# Mutating a minibinder against a DUF4286 protein

The target is a DUF4286 family protein from Flavobacteriales.

Target sequence: MFIYNVTINVEDSIHEKWKKWMIEIHIPEVLETGCFLESRFSQVIVKEESGTTYSIQYLYNDKEDFKVYEQLYAEELRNKTEDLFGGKYVAFRTTLDIIDIKNKKSL

Starting binder: SSESVLEIVERVVEEVLPDDLTVDIESVDVRQSPLGRLMLVVDMAITVTNEEDEEDDDDEDQEEIQEFLFKLGMRLKAELGITVDLTVV

In silico complex, binder last:
């Protein structure tokens, strides 16, 4: 299993509108593609940076699911973000191969 | 006389690249959204450079790569005034 990680720094001027749009519209649209199993949307805890930095992690089963996403959906979804918020954010994208997951013994 | 977008990306990469990373820039593109907004799209491969002797780590630091990408993106946005979208391939 793998993670598609998107890290985004957003300027203060769009911060609240962008965060609401991410939760209510964009992340649901990414999941609706059927390429990902779940998402995790987190604020990156850092000191004094310009803007505010977030991470969105999308879990997927295999590389074919991600290739489908990139070929069929990614550009359209990125264009929607750019049309709404262009010039006001920086994004960077990495993929992670999950090697191991450990849980504290639950009880 | 003026720098091309590719030359700007190459220069900024060289300025922010930490000693232990190597970057291959695979593509640099300026795209227009449907509403005509410009964005810089850069695809790159990143590897850890084996400098010379000492090597310690394995888990190459995903954190270091993230910090590099953050610095690169913020500097490119500051220089170009458009959205920057970086992908590690």
């Amino acid at each position: 299993m793998f993670i598609y990680n998107v890290t985004i720094n957003v300027e203060d001027s769009i911060h609240e509108k962008w965060k609401k749009w991410m939760i209510e519209i964009h992340i649901p649209e990414v999941l609706e593609t059927g390429c990902f199993l779940e998402s995790r949307f987190s604020q990156v805890i850092v000191k004094e940076e310009s803007g505010t930095t977030y991470s969105i992690q999308y879990l997927y089963n295999d590389k074919e699911d991600f290739k489908v996403y990139e070929q069929l959906y990614a550009e359209e979804l990125r264009n929607k973000t750019e049309d709404l918020f262009g010039g006001k954010y920086v994004a960077f994208r990495t993929t992670l191969d999950i090697i191991d997951i450990k849980n504290k013994k639950s009880l | 006389s003026s720098e091309s977008v590719l030359e700007i990306v190459e220069r900024v990469v060289e300025e922010v690249l930490p000693d232990d990373l190597t970057v291959d820039i695979e593509s640099v593109d300026v795209r227009q959204s449907p509403l005509g907004r410009l964005m810089l799209v850069v695809d790159m491969a990143i590897t850890v450079t084996n400098e010379e002797d000492e090597e310690d780590d394995d888990d190459e630091d995903q954190e270091e790569i993230q910090e590099f990408l953050f610095k690169l993106g913020m500097r490119l946005k500051a220089e170009l005034g458009i959205t920057v979208d970086l992908t590690v391939v």

All structures and binding outcomes here are computed predictions, untested by experiment.

## P34→R and T83→Y

The binder's loop residue P34 rests on target N79, while its strand residue T83 touches target Y89 and hydrogen-bonds to E82 and the G87 backbone. What do larger side chains do here?

Prediction: Computed binding goes down sharply, and no reliable complex emerges. Crowding is plausible, but either mutation could be responsible. The starting binder remains the working design.

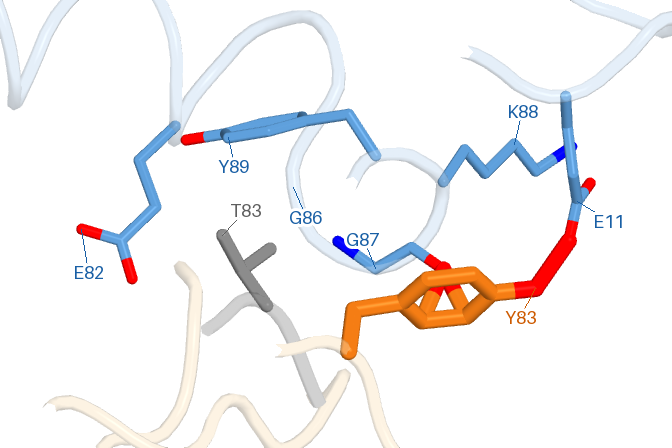
T83→Y near target E82, G87 and Y89, with the old side chain gray, the new one orange and target residues blue. Throughout, dashed lines are the polar contacts of just the one model drawn; a bond that most other predictions lack is treated as absent in the text.

## L35→K and K77→F

Loop residue L35 contacts target D83, and helix residue K77 forms a salt bridge with target E11 while lying against K88, Y89 and V90. How do lysine and phenylalanine compare?

Prediction: This candidate is far inferior by the score, with no dependable placement on the target. Phenylalanine cannot form the salt bridge, a likely cost.

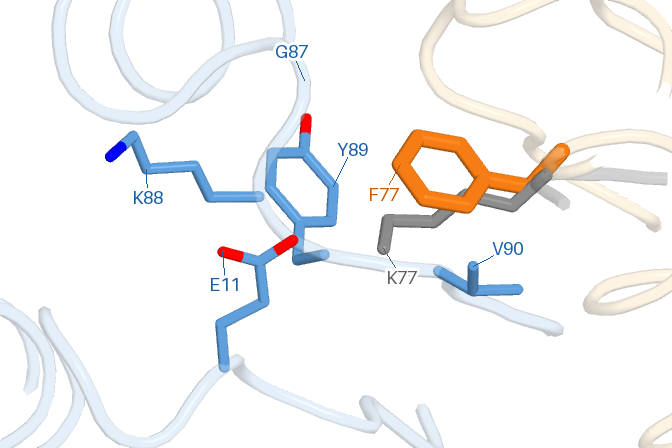
K77→F beside target E11, K88, Y89 and V90.

## F70→R and L86→W

F70, on the binder's second helix, touches target N9 and F92. L86, on its third strand, also meets F92 and pairs with the target backbone at A91 and R93. What follows from arginine and tryptophan?

Prediction: The pair is expected to reduce affinity greatly, and the binding geometry is uncertain. Added charge or bulk may suit the hydrophobic patch around F92 poorly.

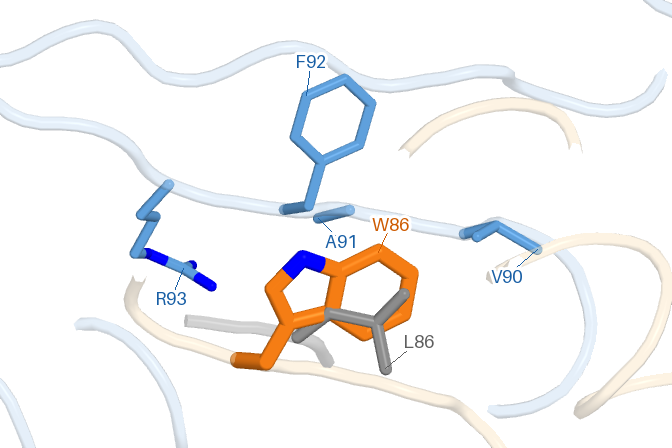
L86→W near target V90, A91, F92 and R93.

## G73→A and T87→Q

Helix residue G73 only grazes target V90, and strand residue T87 leans on target R93. What happens when both grow?

Prediction: Computed binding goes up, and both mutations enter the working design. Binder A73 settles against V90, while Q87 hydrogen-bonds to target E70. Alanine may fill a small gap and steady the helix, though the gain could come from either change.

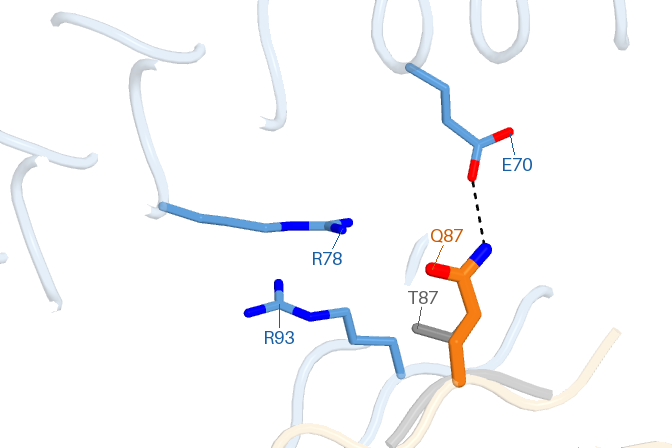
T87→Q with target E70, R78 and R93.

## L35→F and F70→E

Binder L35 sits against target D83, and F70 against target N9 and F92. How does a candidate with an aromatic loop residue and an acidic helix residue fare?

Prediction: By the score, it is far inferior. Binder F35 loses the backbone hydrogen bond to D83. The new glutamate bonds to target T53 but approaches target E48, probably causing repulsion.

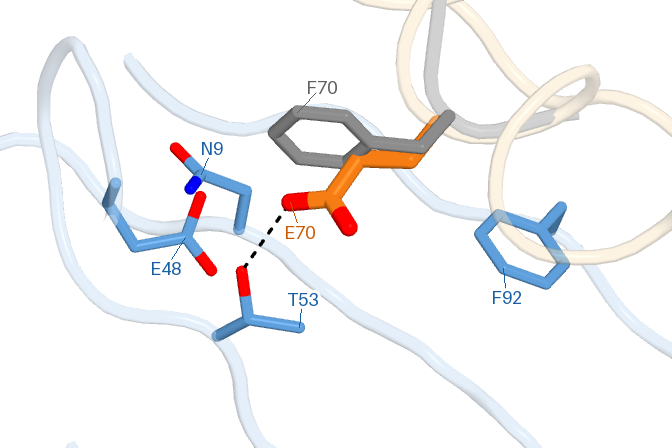
F70→E among target N9, E48, T53 and F92.

## Q66→M and I82→E

In the working design, helix residue Q66 lies against target F92, and loop residue I82 just brushes target G87. What do methionine and glutamate change?

Prediction: Computed binding drops steeply. Binder M66 still meets F92, the glutamate finds no lasting partner, and binder R37 gains a hydrogen bond to the target's G86 backbone. These contacts do not explain the drop.

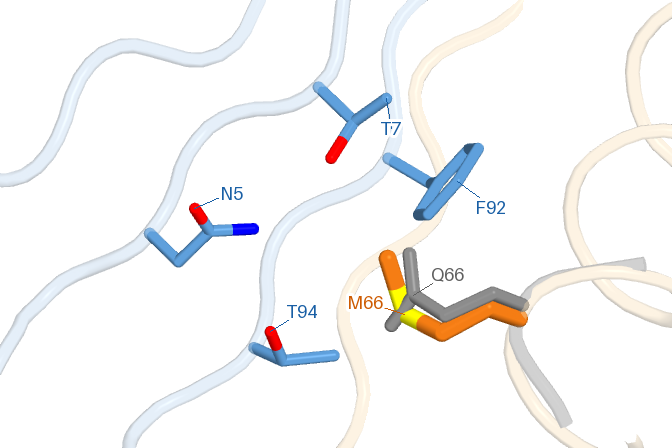
Q66→M near target N5, T7, F92 and T94.

## F70→L and L86→I

Binder F70 and L86 share target F92, with F70 also reaching target N9. What if both change shape but stay hydrophobic?

Prediction: The mutations are expected to enhance affinity, and both are carried forward. Binder I86 retains the backbone pairing and F92 contact, while L70 only skims target N9, T53 and F92. No added contact explains the gain, although isoleucine's preference for strands and leucine's for helices may contribute.

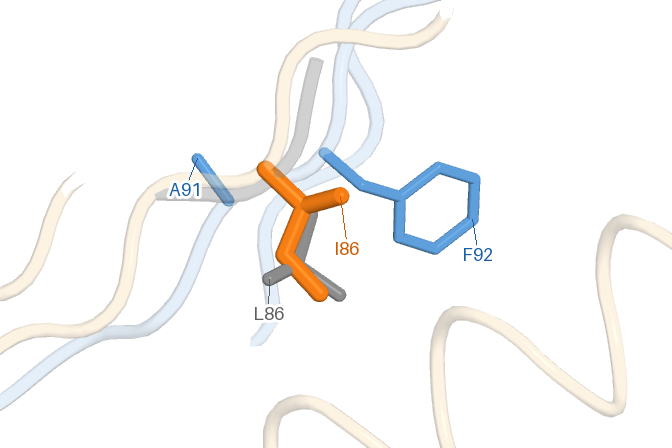
L86→I beside target A91 and F92.

## L35→W and D85→N

Binder L35 touches target D83, while strand residue D85 makes a salt bridge with target R93. What is the effect of a large ring and a neutral amide?

Prediction: A large reduction in affinity is expected. Binder N85 holds R93 by a hydrogen bond alone, and W35 touches D83 without the backbone bond. Losing either the charge pair or the loop bond could matter.

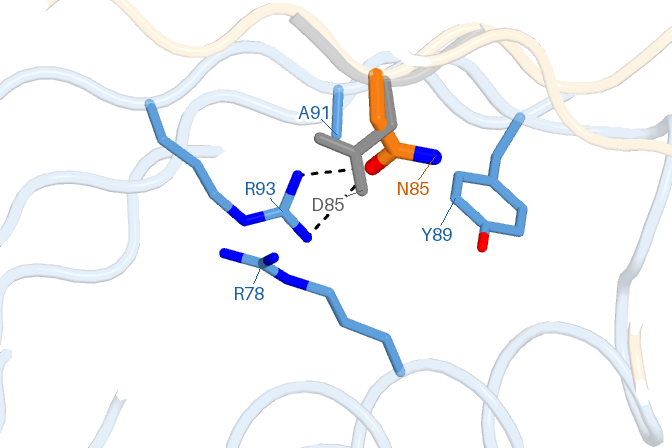
D85→N with target R78, Y89, A91 and R93.

## A73→N and Q87→E

Binder A73 rests on target V90, and Q87 now lies along target R93. How do asparagine and glutamate perform there?

Prediction: Computed binding goes far down. Binder N73 bonds to the target's A91 backbone, and E87 forms a salt bridge with target R78. However, E87 also nears the target's acidic E70, and binder M74 loses V90. Repulsion and disturbed packing may outweigh the new bonds.

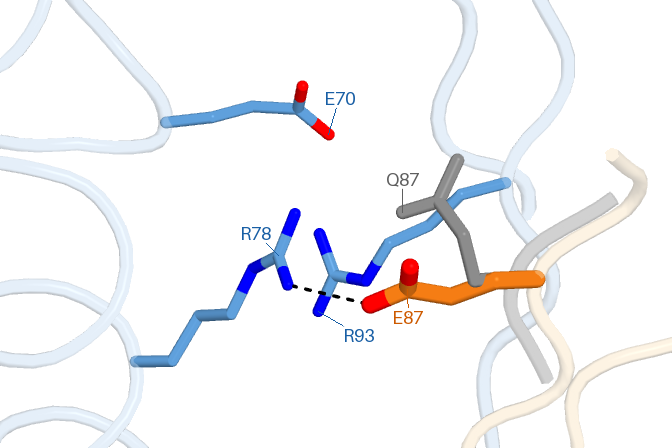
Q87→E among target E70, R78 and R93.

## L70→V and K77→E

Binder L70 lightly contacts target N9, T53 and F92, while K77 pairs with target E11. What comes of shrinking one and reversing the other's charge?

Prediction: The candidate is markedly inferior by the score and has no trustworthy bound structure. Glutamate would probably repel E11, though valine could also weaken the helix.

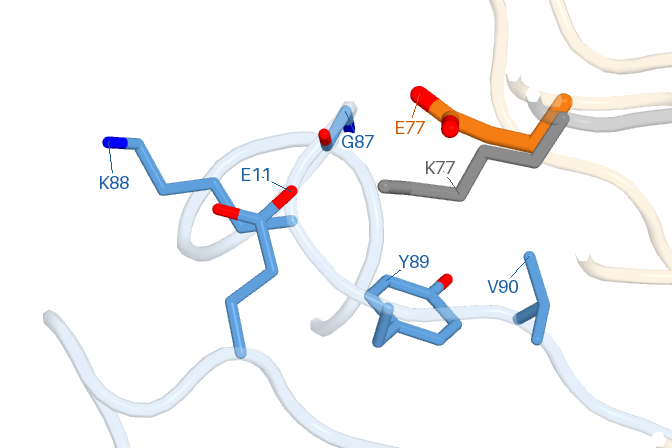
K77→E near target E11, K88, Y89 and V90.

## S33→V and L35→I

S33, on the binder's first strand, touches target E82 and hydrogen-bonds to D83, which also bonds to the backbone of binder L35. How do two beta-branched residues compare?

Prediction: Computed binding goes down. Both still touch the target, but both hydrogen bonds to D83 disappear, a likely cause. Valine lacks the hydroxyl that serine offers this acid.

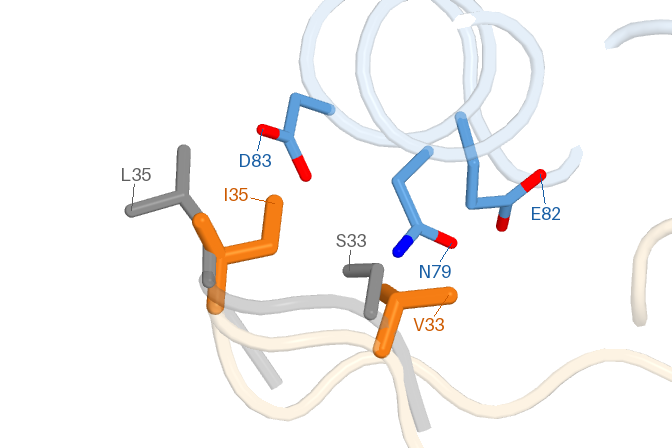
S33→V and L35→I beside target N79, E82 and D83.

## L35→K and L38→T

Binder L35 meets target D83, whereas L38, on the second strand, scarcely reaches target E82. What if both become polar?

Prediction: Computed binding is essentially unchanged, so the working design stays. Binder K35 preserves the contact and backbone bond with D83, and T38 remains peripheral. Lysine's tolerance here points toward K77→F as the problem in its earlier pairing.

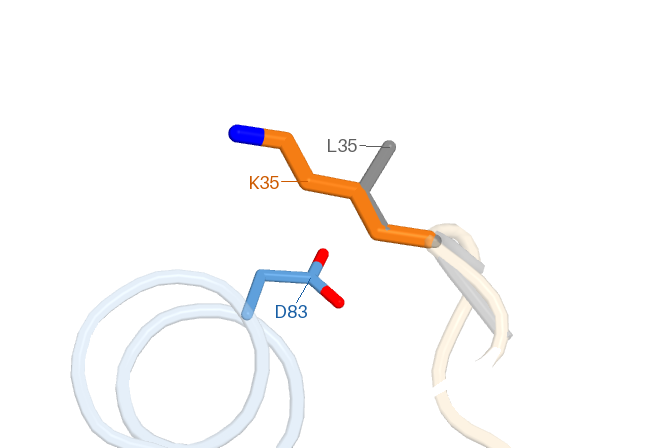
L35→K next to target D83.

## S33→Q and R37→N

Binder S33 hydrogen-bonds to target D83. R37, on the second strand, lies across target E82 and D83 and bonds to the latter's backbone. What do two amides do?

Prediction: They are expected to reduce affinity substantially. Binder N37 bonds to the E82 backbone, but positions 33, 35 and 37 all lose their bonds to D83, and P34 leaves target N79. The loop seems to lose its anchoring.

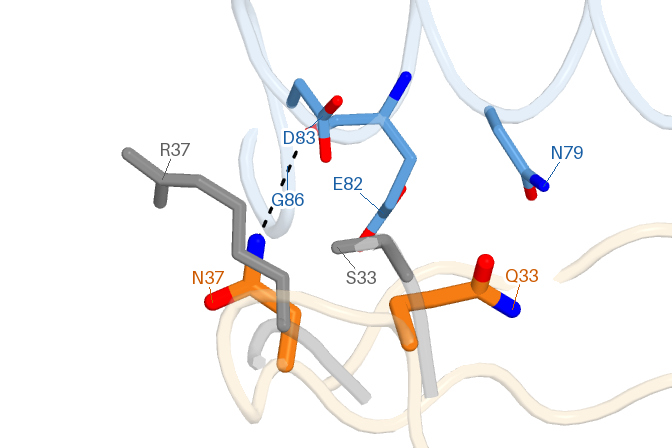
R37→N and S33→Q near target N79, E82, D83 and G86.

## R37→V and T83→V

Binder R37 bonds to the target's D83 backbone, and T83 to target E82 and the G87 backbone. How does valine serve at both sites?

Prediction: The score rates this candidate far inferior. Both valines touch target G86, but those hydrogen bonds vanish. Valine resembles threonine in shape, so the missing hydroxyl is a suspect, though its effect is not isolated.

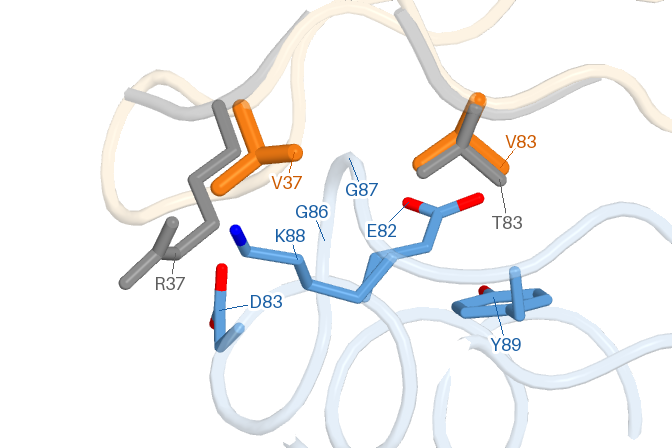
T83→V and R37→V with target E82, D83, G86, G87 and Y89.

## A73→D and T83→I

Binder A73 contacts target V90, while T83 engages target E82, G87 and Y89. What happens with an acid at the first site and a hydrocarbon at the second?

Prediction: Computed binding falls heavily, leaving the bound arrangement unresolved. Burying charge against V90 is probably costly, and isoleucine cannot supply threonine's side-chain hydrogen bonds.

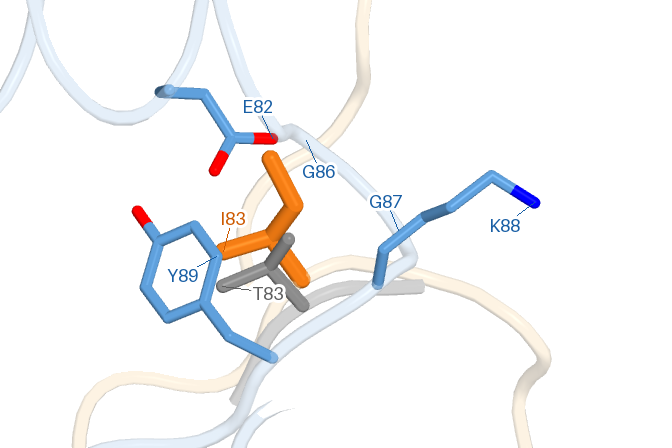
T83→I, overlaid on the working design's pose, near target E82, G87 and Y89.

## M74→S and V84→W

Helix residue M74 touches target N9 and V90. Strand residue V84 also meets V90 and pairs with the target's A91 backbone. What does shifting bulk from helix to strand do?

Prediction: Much lower affinity is expected, and no convincing complex forms. Serine may leave a gap, while tryptophan may crowd the paired strands.

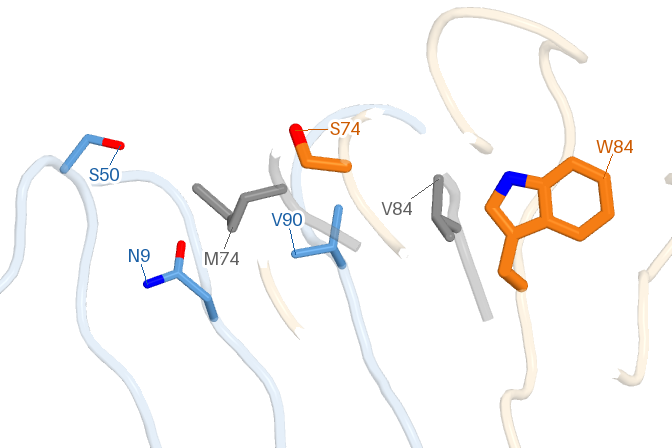
V84→W and M74→S around target N9, S50 and V90.

## Q66→N and V88→Q

Binder Q66 contacts target F92, and strand residue V88 touches target T94 while pairing with the R93 backbone. How do asparagine and glutamine compare?

Prediction: The candidate is about level by the score and is not adopted. Those contacts all persist, suggesting some freedom in side-chain choice at both sites.

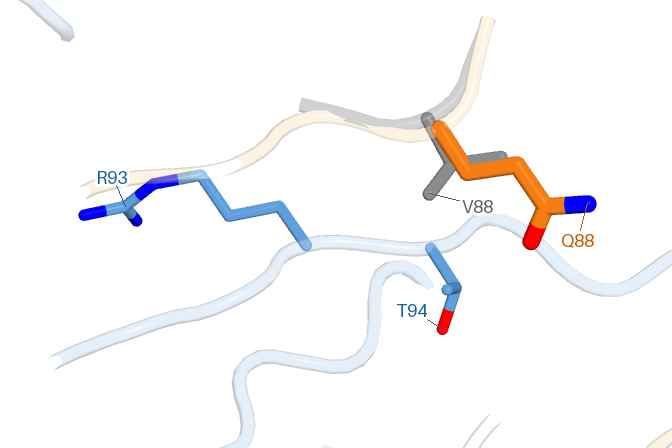
V88→Q beside target R93 and T94.

## L35→I and V84→A

Binder L35 bonds through its backbone to target D83, and V84 presses on target V90. What follows from reshaping one and trimming the other?

Prediction: This pair is expected to reduce affinity. Binder I35 loses the D83 bond, A84 keeps its backbone pairing but loses V90, and T83 no longer nestles against target E82. Any of these losses may contribute.

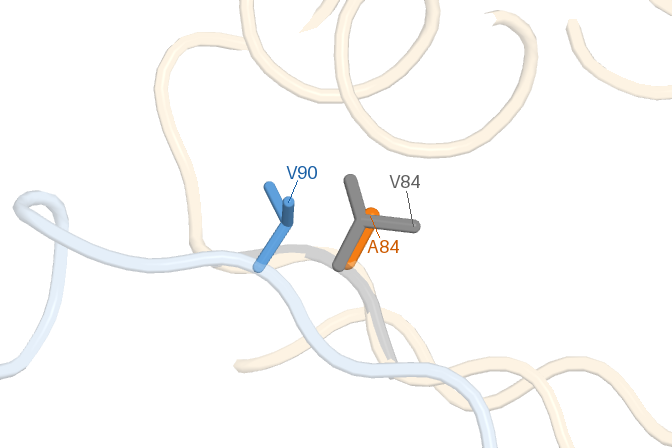
V84→A next to target V90.

## L35→K and R37→S

Binder L35 contacts target D83, and R37 spans target E82 and D83. What if the positive charge moves to position 35, leaving serine at 37?

Prediction: The candidate is superior by the score and becomes the working design. Binder K35 keeps the backbone bond to D83, while S37 gives up D83 and hydrogen-bonds to E82. Since L35→K changes little alongside L38→T, serine or its combination with lysine may explain the gain.

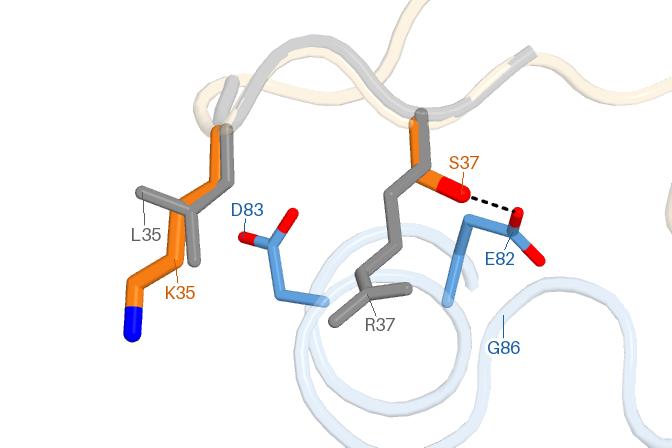
R37→S and L35→K with target E82, D83 and G86.

## What this target wants

The best design carries L35→K, R37→S, F70→L, G73→A, L86→I and T87→Q. Its computed binding is far above the starting binder's, and its interface is predicted with confidence.

Final binder: SSESVLEIVERVVEEVLPDDLTVDIESVDVRQSPKGSLMLVVDMAITVTNEEDEEDDDDEDQEEIQEFLLKLAMRLKAELGITVDIQVV

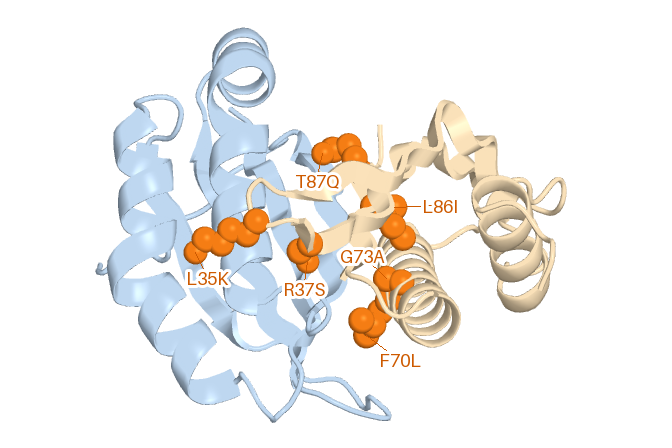
The final complex, with the target pale blue, the binder pale orange and mutated side chains as orange spheres.

The predictions favor a binder strand whose positions 84, 86 and 88 pair with the target backbone at A91 and R93. Around target V90 and F92, they favor nonpolar side chains of fitting size: binder L69, L70, A73, M74, V84 and I86. Salt bridges from binder K77 to target E11 and binder D85 to target R93 appear worth keeping.

At the target's acidic E82 and D83, the preferred partners are small hydroxyl residues, binder S33, S37 and T83, plus the backbone of K35. Binder positions 66 and 88 look more forgiving.

Because mutations come in pairs, individual cautions are inferences. Still, the predictions disfavor charge or tryptophan in the hydrophobic patch, acids near target E11, E48 or E70, and replacements at binder positions 33 and 35 that sacrifice hydrogen bonds to target D83.